Nanobody variants against bacterial ribonuclease P protein

This site on the protein component of bacterial ribonuclease P posed a mixed chemical problem. Positively charged lysine and arginine side chains lay beside exposed aromatic and aliphatic ones, so a binder had to accommodate charge while covering nonpolar surface.

The target sequence: MLPKENRLQSRDFKIVYKQGKKYRGKYGMLIVTRNNTEQESRIGFVVSKKIGNAVMRHRMTRILREICRDIFKNREKEKGFKCIYVAFEYCNSSLVLRDELSKHFKNAFRDFKKS

The starting nanobody (VHH): EVQLVESGGGLVQPGGSLRLSCAASGFTDDGLWYSWVRQAPGKGLEWVATIDGDNDDTTYVDSVQGRFTISRDNAKKSLYLQMNSLRAEDTAVYYCAREYLDFDNGDEYSFKRGQGTLVTVSS

In silico complex, binder last:
Amino acid sequence: MLPKENRLQSRDFKIVYKQGKKYRGKYGMLIVTRNNTEQESRIGFVVSKKIGNAVMRHRMTRILREICRDIFKNREKEKGFKCIYVAFEYCNSSLVLRDELSKHFKNAFRDFKKS
Amino acid sequence: EVQLVESGGGLVQPGGSLRLSCAASGFTDDGLWYSWVRQAPGKGLEWVATIDGDNDDTTYVDSVQGRFTISRDNAKKSLYLQMNSLRAEDTAVYYCAREYLDFDNGDEYSFKRGQGTLVTVSS
Repeated sequence: MLPKENRLQSRDFKIVYKQGKKYRGKYGMLIVTRNNTEQESRIGFVVSKKIGNAVMRHRMTRILREICRDIFKNREKEKGFKCIYVAFEYCNSSLVLRDELSKHFKNAFRDFKKS
Repeated sequence: EVQLVESGGGLVQPGGSLRLSCAASGFTDDGLWYSWVRQAPGKGLEWVATIDGDNDDTTYVDSVQGRFTISRDNAKKSLYLQMNSLRAEDTAVYYCAREYLDFDNGDEYSFKRGQGTLVTVSS
């Protein structure tokens, strides 16, 4: 379960989408901004109906939330990030999704450190 | 409605180069991204490269990194894929695609592609 303080608010989705740096993988895309006024990092999810039925979408979203909770907990010094993950293709493997997301976040944390 | 027409495919020897073009009506740089995807014989669609519609940042699948370059020309409403050091494994039908999130319609992911252009890499 993703803590409330790590949930991207509805009003921020368009801003993150319009301004974020994009990290594309096989199953989806991570879109990342950094808000210097925030102490917490936040993520929201867009899981397209094209991926499958409601059961499939809920299963994939639950896996993604668990992965992102762990990433934010292990990277607590990385503050002020606002993110969206957009899922393009169904995946029900936590190991596969964790590998893709960990690579995306590693690249994003490096890129925003340089800015 | 966005219309996408790919061209530039053909037969090329291993190590050769090709430049694919995509004519895109409604091509914009407002919150979109564009991709090339490909489908090898008997395989599913494989994502190849993406260019951000706002800032031209690019991302590539590992197997083409350093050999392929995605680019665009907004004035000509065109997307390009420069393919160098081609290998037999690059043989596929290549499609350009427009990708978009529609927050006004419940955060729907949209994926539109053209008819494709065939690239054959053979000795």

All structures here were computed, and all outcomes came from assessing the modelled interfaces rather than from measurement. Numbering ran sequentially along each chain, not by an antibody scheme. Every replacement was made in the current lead, initially the starting nanobody, and judged against it.

The T59D variant was dropped, as it was predicted to bind worse. In CDR2, T59 had only grazed target K22 and R24. Aspartate might seem suited to those basic neighbours, but the candidate had no reliable pose, and the cause of the loss remained unclear.

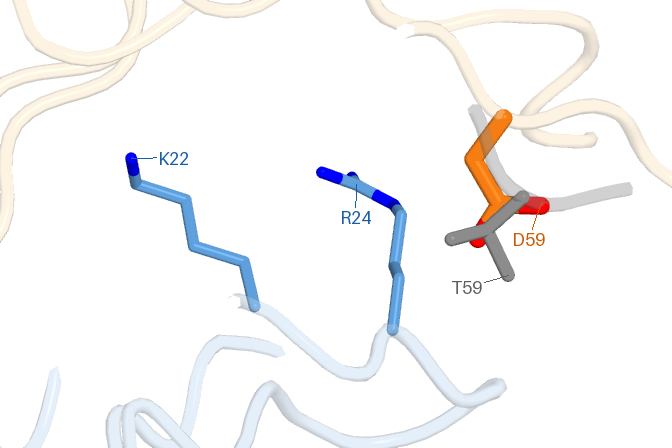
T59D is shown near target K22 and R24, with the old side chain gray, the new one orange and target residues blue. In every panel, a dashed line is a polar contact in that particular model; the description keeps to bonds found in a majority of the models.

Carrying L101F, the binder was predicted to bind far worse than the current lead. L101 in CDR3 had rested against target Y17, V46 and V86, with a backbone hydrogen bond to Y17. The variant could not be placed confidently; a rigid ring may have been too bulky for this hydrophobic patch.

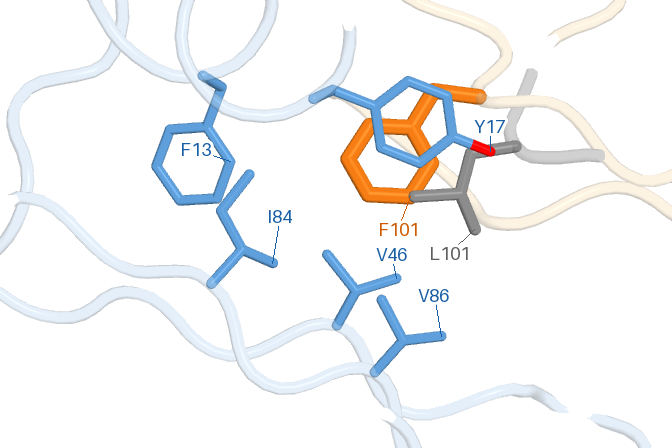
L101F is shown among target F13, Y17, V46, I84 and V86.

With F111R in place, the binder fell far below the current lead in the predictions. F111 in CDR3 had made only slight contact with target K50. Arginine would put positive charge near that lysine, but without a dependable model, repulsion was only a guess.

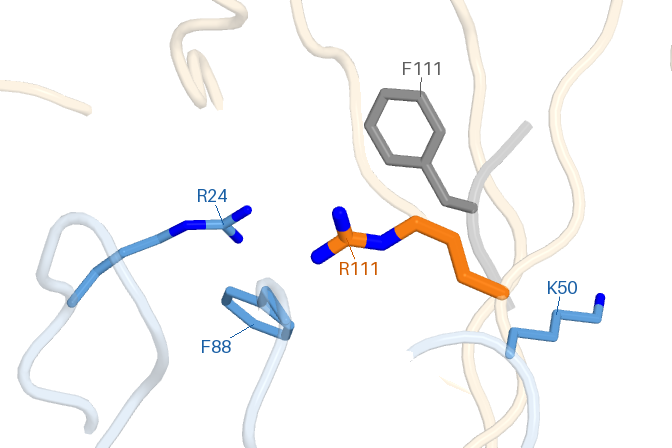
F111R is shown with target R24, K50 and F88.

F111P seemed to diminish predicted affinity sharply, and its pose was uncertain. Proline is uncharged, so repulsion from target K50 could not explain both losses here. Both replacements removed an aromatic ring that perhaps supported CDR3, and proline also restricts the backbone.

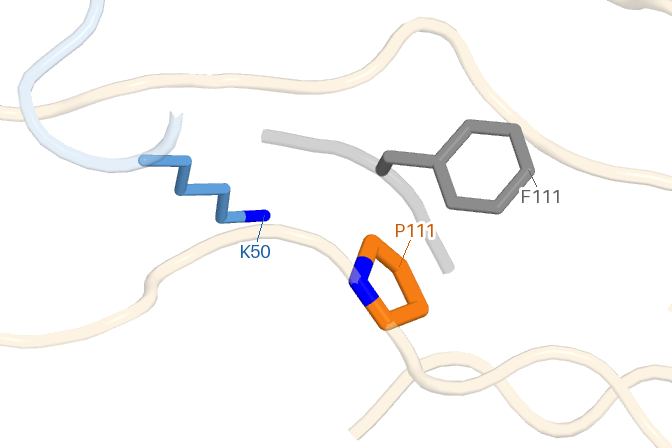
F111P is laid onto the earlier design's pose beside target K50.

The G31A+S110T variant was set aside for weaker predicted binding. The backbone of G31 in CDR1 had hydrogen-bonded to target Y17, while S110 in CDR3 had no steady partner. Each replacement added a methyl group, but no trustworthy pose emerged and neither could be blamed alone.

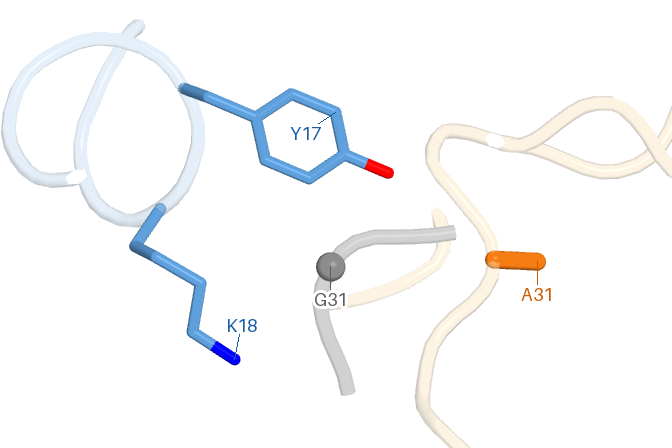
G31A is laid onto the earlier design's pose near target Y17 and K18.

Carrying F111Y, the binder was expected to bind worse than the current lead, and its placement was unresolved. Tyrosine kept the ring that had brushed target K50 and cost less than arginine or proline. That suggested a preference for a nonpolar aromatic, which so marginal a contact did not explain.

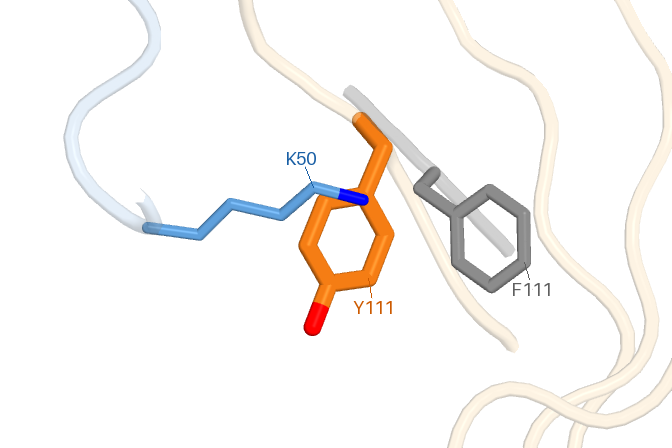
F111Y is shown beside target K50.

With T50D in place, the modelled binder underperformed the current lead. T50 in CDR2 had hydrogen-bonded to target R24. Aspartate could in principle form a salt bridge there, but no reliable structure supported one. Stripping water from a carboxylate may have cost more than it returned.

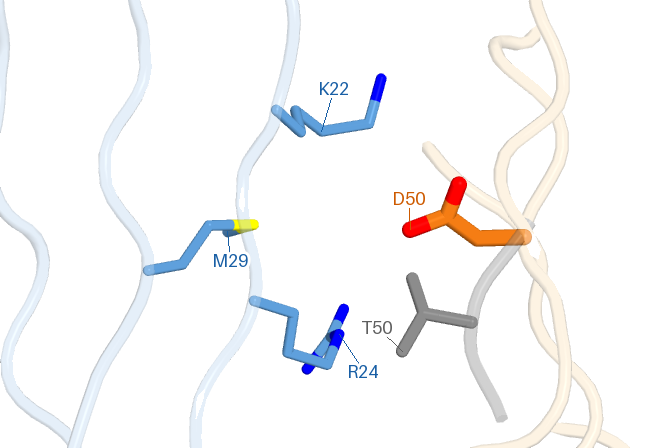
T50D is shown with target K22, R24 and M29.

L101N+E108D appeared to reduce computed affinity greatly and left the pose in doubt. In CDR3, L101 had covered target Y17, V46 and V86, and E108 had lain against target K49 in a salt bridge. A polar amide on the nonpolar patch, a shorter acid, or both could have been responsible.

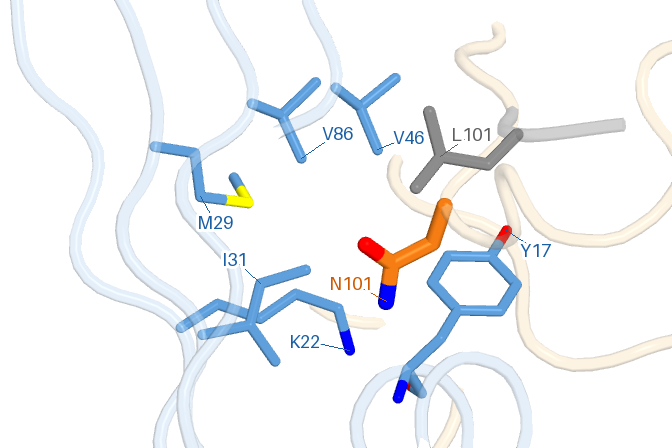
L101N is laid onto the earlier design's pose among target residues including Y17, V46 and V86.

The W33Y+D57W variant was discarded, with poorer predicted binding. W33 in CDR1 had pressed against target Y17, K22 and M29, and D57 in CDR2 had formed a salt bridge with target K21. The pair shrank one ring and traded an acid for a bulky aromatic. Their effects were inseparable, and the new contacts were uncertain.

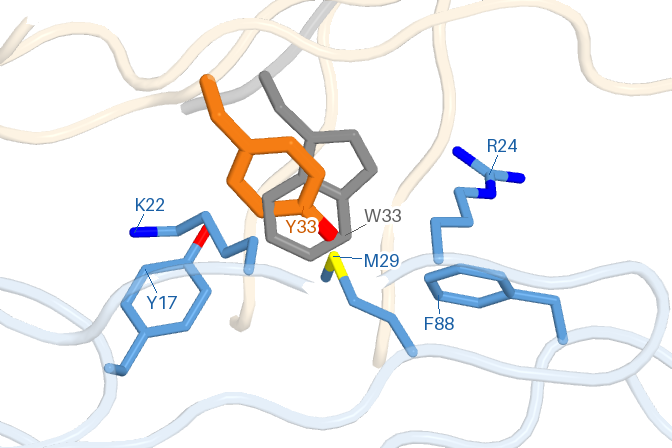
W33Y is shown with target Y17, K22, R24, M29 and F88.

Carrying S110D, the binder was computed to bind far worse than the current lead. S110 had no lasting target contact and the candidate had no settled pose, so contacts offered no explanation. Another charge may have disturbed the already acidic CDR3.

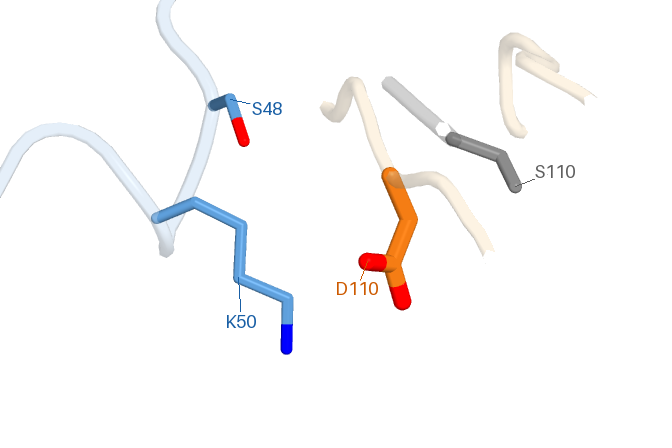
S110D is shown near target S48 and K50.

With Y109L in place, the binder trailed the current lead by a wide predicted margin. Y109 in CDR3 had lain against target S48, V86 and F88. Leucine kept hydrophobic character but changed the shape, and the complex could not be modelled with confidence. Hydrophobicity alone was apparently insufficient.

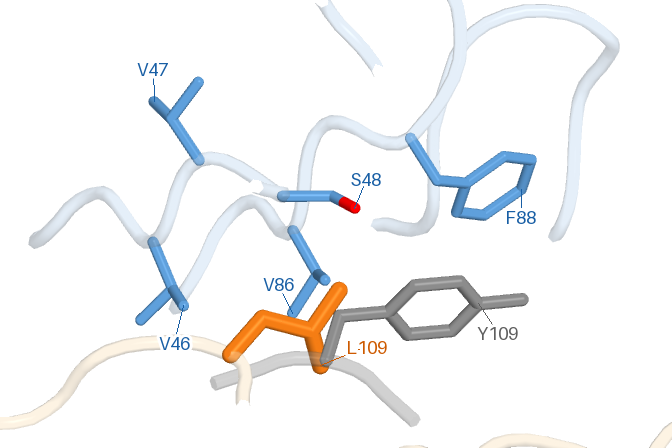
Y109L is shown with target V46, V47, S48, V86 and F88.

L32A seemed to enhance predicted affinity, and this candidate became the current lead. Both leucine and alanine at this CDR1 position only skimmed target Y17, so direct contact did not explain the gain. The smaller side chain may have let the loop settle more comfortably.

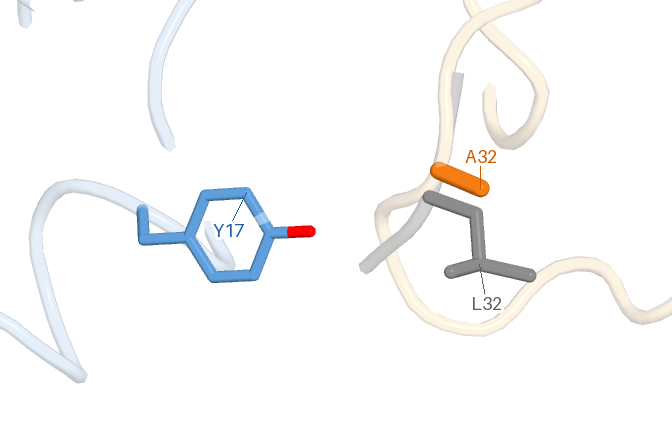
L32A is shown beside target Y17.

The F103L variant brought no predicted gain or loss and was not kept. F103 in CDR3 had contacted F13, K14 and Y17 on a target helix, and leucine retained the latter two. A hydrogen bond from binder S35 to target R24 also disappeared. An aromatic ring appeared dispensable at position 103.

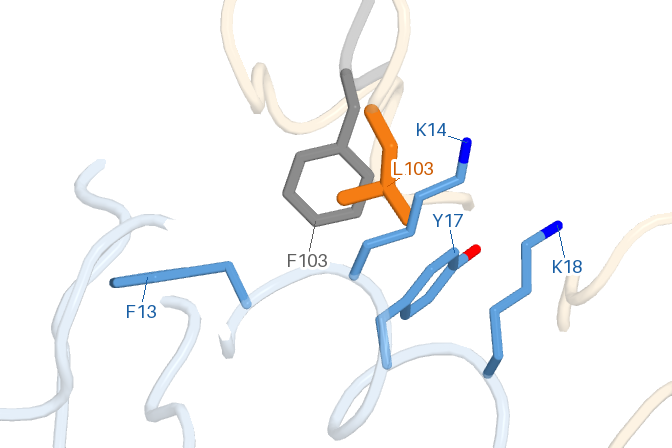
F103L is shown with target F13, K14, Y17 and K18.

Carrying Y109A, the binder was predicted to bind worse than the current lead. Alanine still met target S48 and F88 but no longer reached V86, and binder S35 lost its bond to target R24. New packing of binder W33 and E99 against target F88, and binder F111 against target K50, apparently did not make up for the lost bulk.

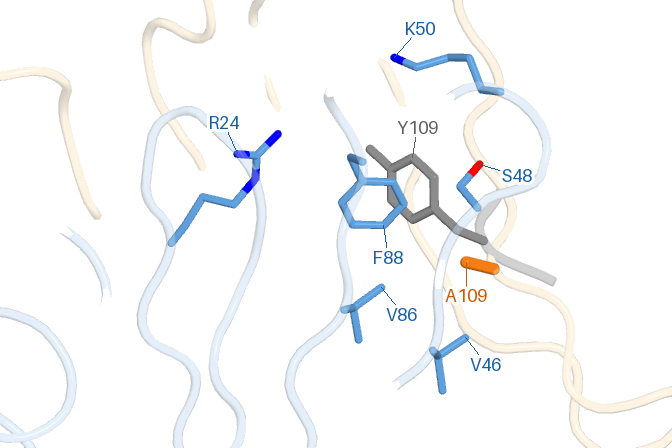
Y109A is shown among target residues including S48, V86 and F88.

With Y109V in place, the binder roughly matched the current lead in the predictions, and tyrosine stayed. Like alanine, valine touched target S48 and F88 and missed V86, while binder W33 gained target F88 and binder W47 gained target K26. Its compact branching may have fitted better than alanine or leucine, although leucine had been tried before L32A.

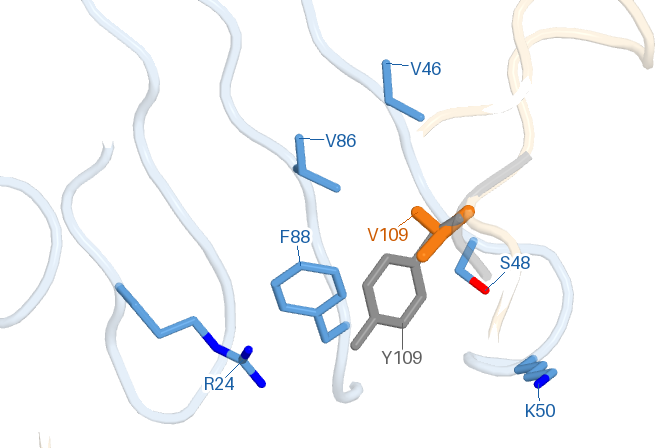
Y109V is shown among target residues including S48, V86 and F88.

G106P seemed to lower modelled affinity. Neither residue at this CDR3 position held a steady target contact, but binder Y109 lost target V86 while binder W33 gained target F88. Proline probably acted indirectly, by restricting a loop that glycine had left flexible.

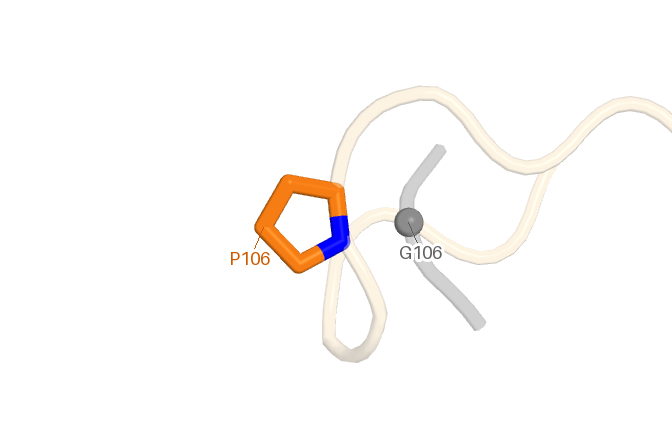
G106P is shown with no target residue close enough to draw.

The D54N variant was a keeper, predicted to bind better, and the replacement joined L32A in the current lead. D54 in CDR2 had lacked a consistent partner, whereas asparagine rested against target K18. Binder W33 also reached target I31. The gain came despite the binder losing its S35 hydrogen bond to target R24, its W47 contact with target G25 and its D57 salt bridge to target K21. A neutral amide may have eased repulsion among the aspartates of CDR2.

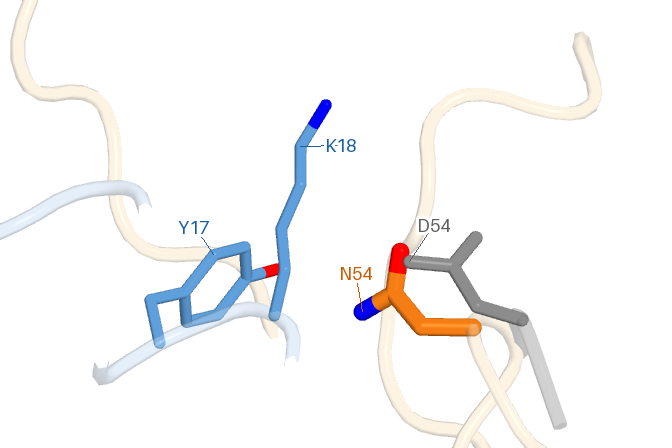
D54N is shown near target Y17 and K18, with the old binder laid onto the new pose.

Carrying S35Y, the binder was expected to bind far worse than the current lead. S35 in CDR1 had been just within reach of target R24. No convincing pose was obtained, but the much larger tyrosine plausibly crowded the space around that arginine.

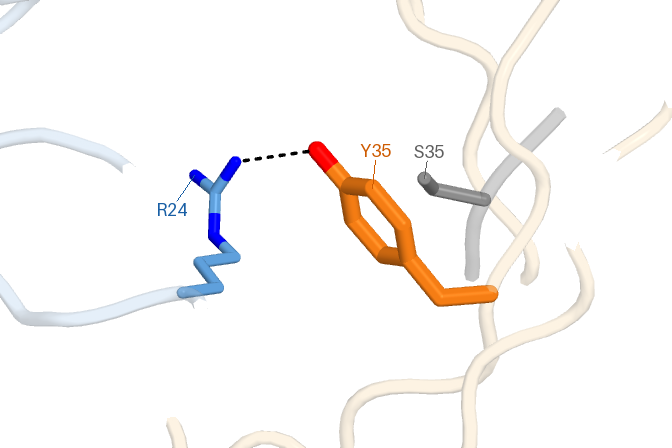
S35Y is shown beside target R24.

With W33V+F103M in place, the binder outperformed the current lead in the predictions, and both replacements were kept. V33 retained target K22 and M29 but gave up Y17 and I31, while M103 covered target F13, K14 and Y17 as phenylalanine had. The pose shifted: binder T58 formed a backbone hydrogen bond to target K21, binder T59 leaned on the same lysine, and binder W47 met target K26. Binder G31, E108 and Y109 lost their bond or packing with target Y17, K49 and S48, respectively. Reduced bulk may have let CDR2 approach the target strand, but neither replacement could be credited alone.

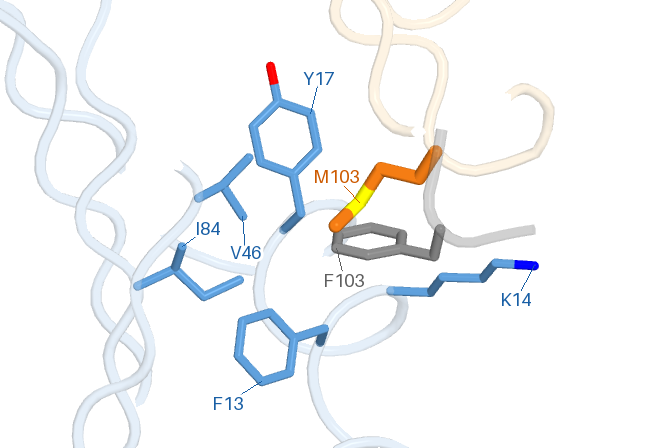
F103M is shown with target F13, K14, Y17, V46 and I84.

The best design overall carried L32A+W33V+D54N+F103M and was predicted to bind far better than the start.

Its sequence: EVQLVESGGGLVQPGGSLRLSCAASGFTDDGAVYSWVRQAPGKGLEWVATIDGNNDDTTYVDSVQGRFTISRDNAKKSLYLQMNSLRAEDTAVYYCAREYLDMDNGDEYSFKRGQGTLVTVSS

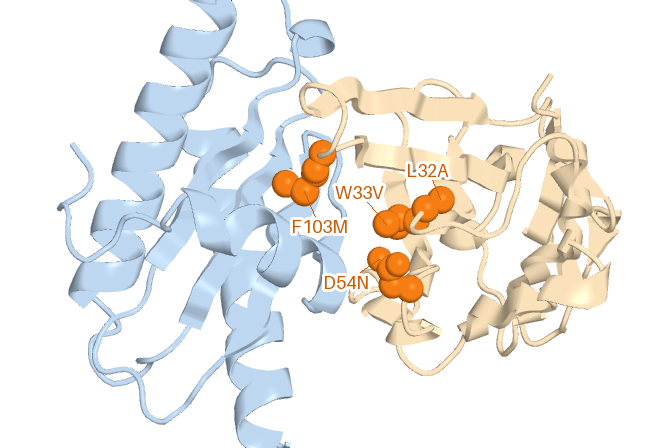
The whole final complex is shown with the target pale blue, the binder pale orange and the side chains that differ from the start as orange spheres.

The predictions favored a nonpolar CDR3 contact surface flanked by well-placed acids. In the confidently modelled final complex, binder L101 covered target Y17, V46 and V86, and binder M103 lay along target F13, K14 and Y17. Leucine was preferred at 101, whereas 103 accepted several nonpolar side chains. Binder Y109 met target K50 and F88, and valine was the only tested substitute tolerated there. The binder's acids D52, E99 and D104 formed salt bridges with target K22, R24 and K14, respectively.

Along the target's strand and adjoining loop, the favored binder offered a compact hydrophobe, V33, to target K22 and M29, and a broad ring, W47, to target R24 and K26. Binder T58 and T59 added hydrogen bonds to target K21 and K22. The predictions also preferred small alanine at binder position 32, neutral asparagine at 54 and phenylalanine at 111, although none was a main contact in the final pose.

They disfavored large rings at binder positions 35 and 101, proline at 106 or 111, and leucine or alanine at 109. They also weighed against adding acids simply because the target is basic: aspartate at binder position 50, 59 or 110 lowered predicted binding each time.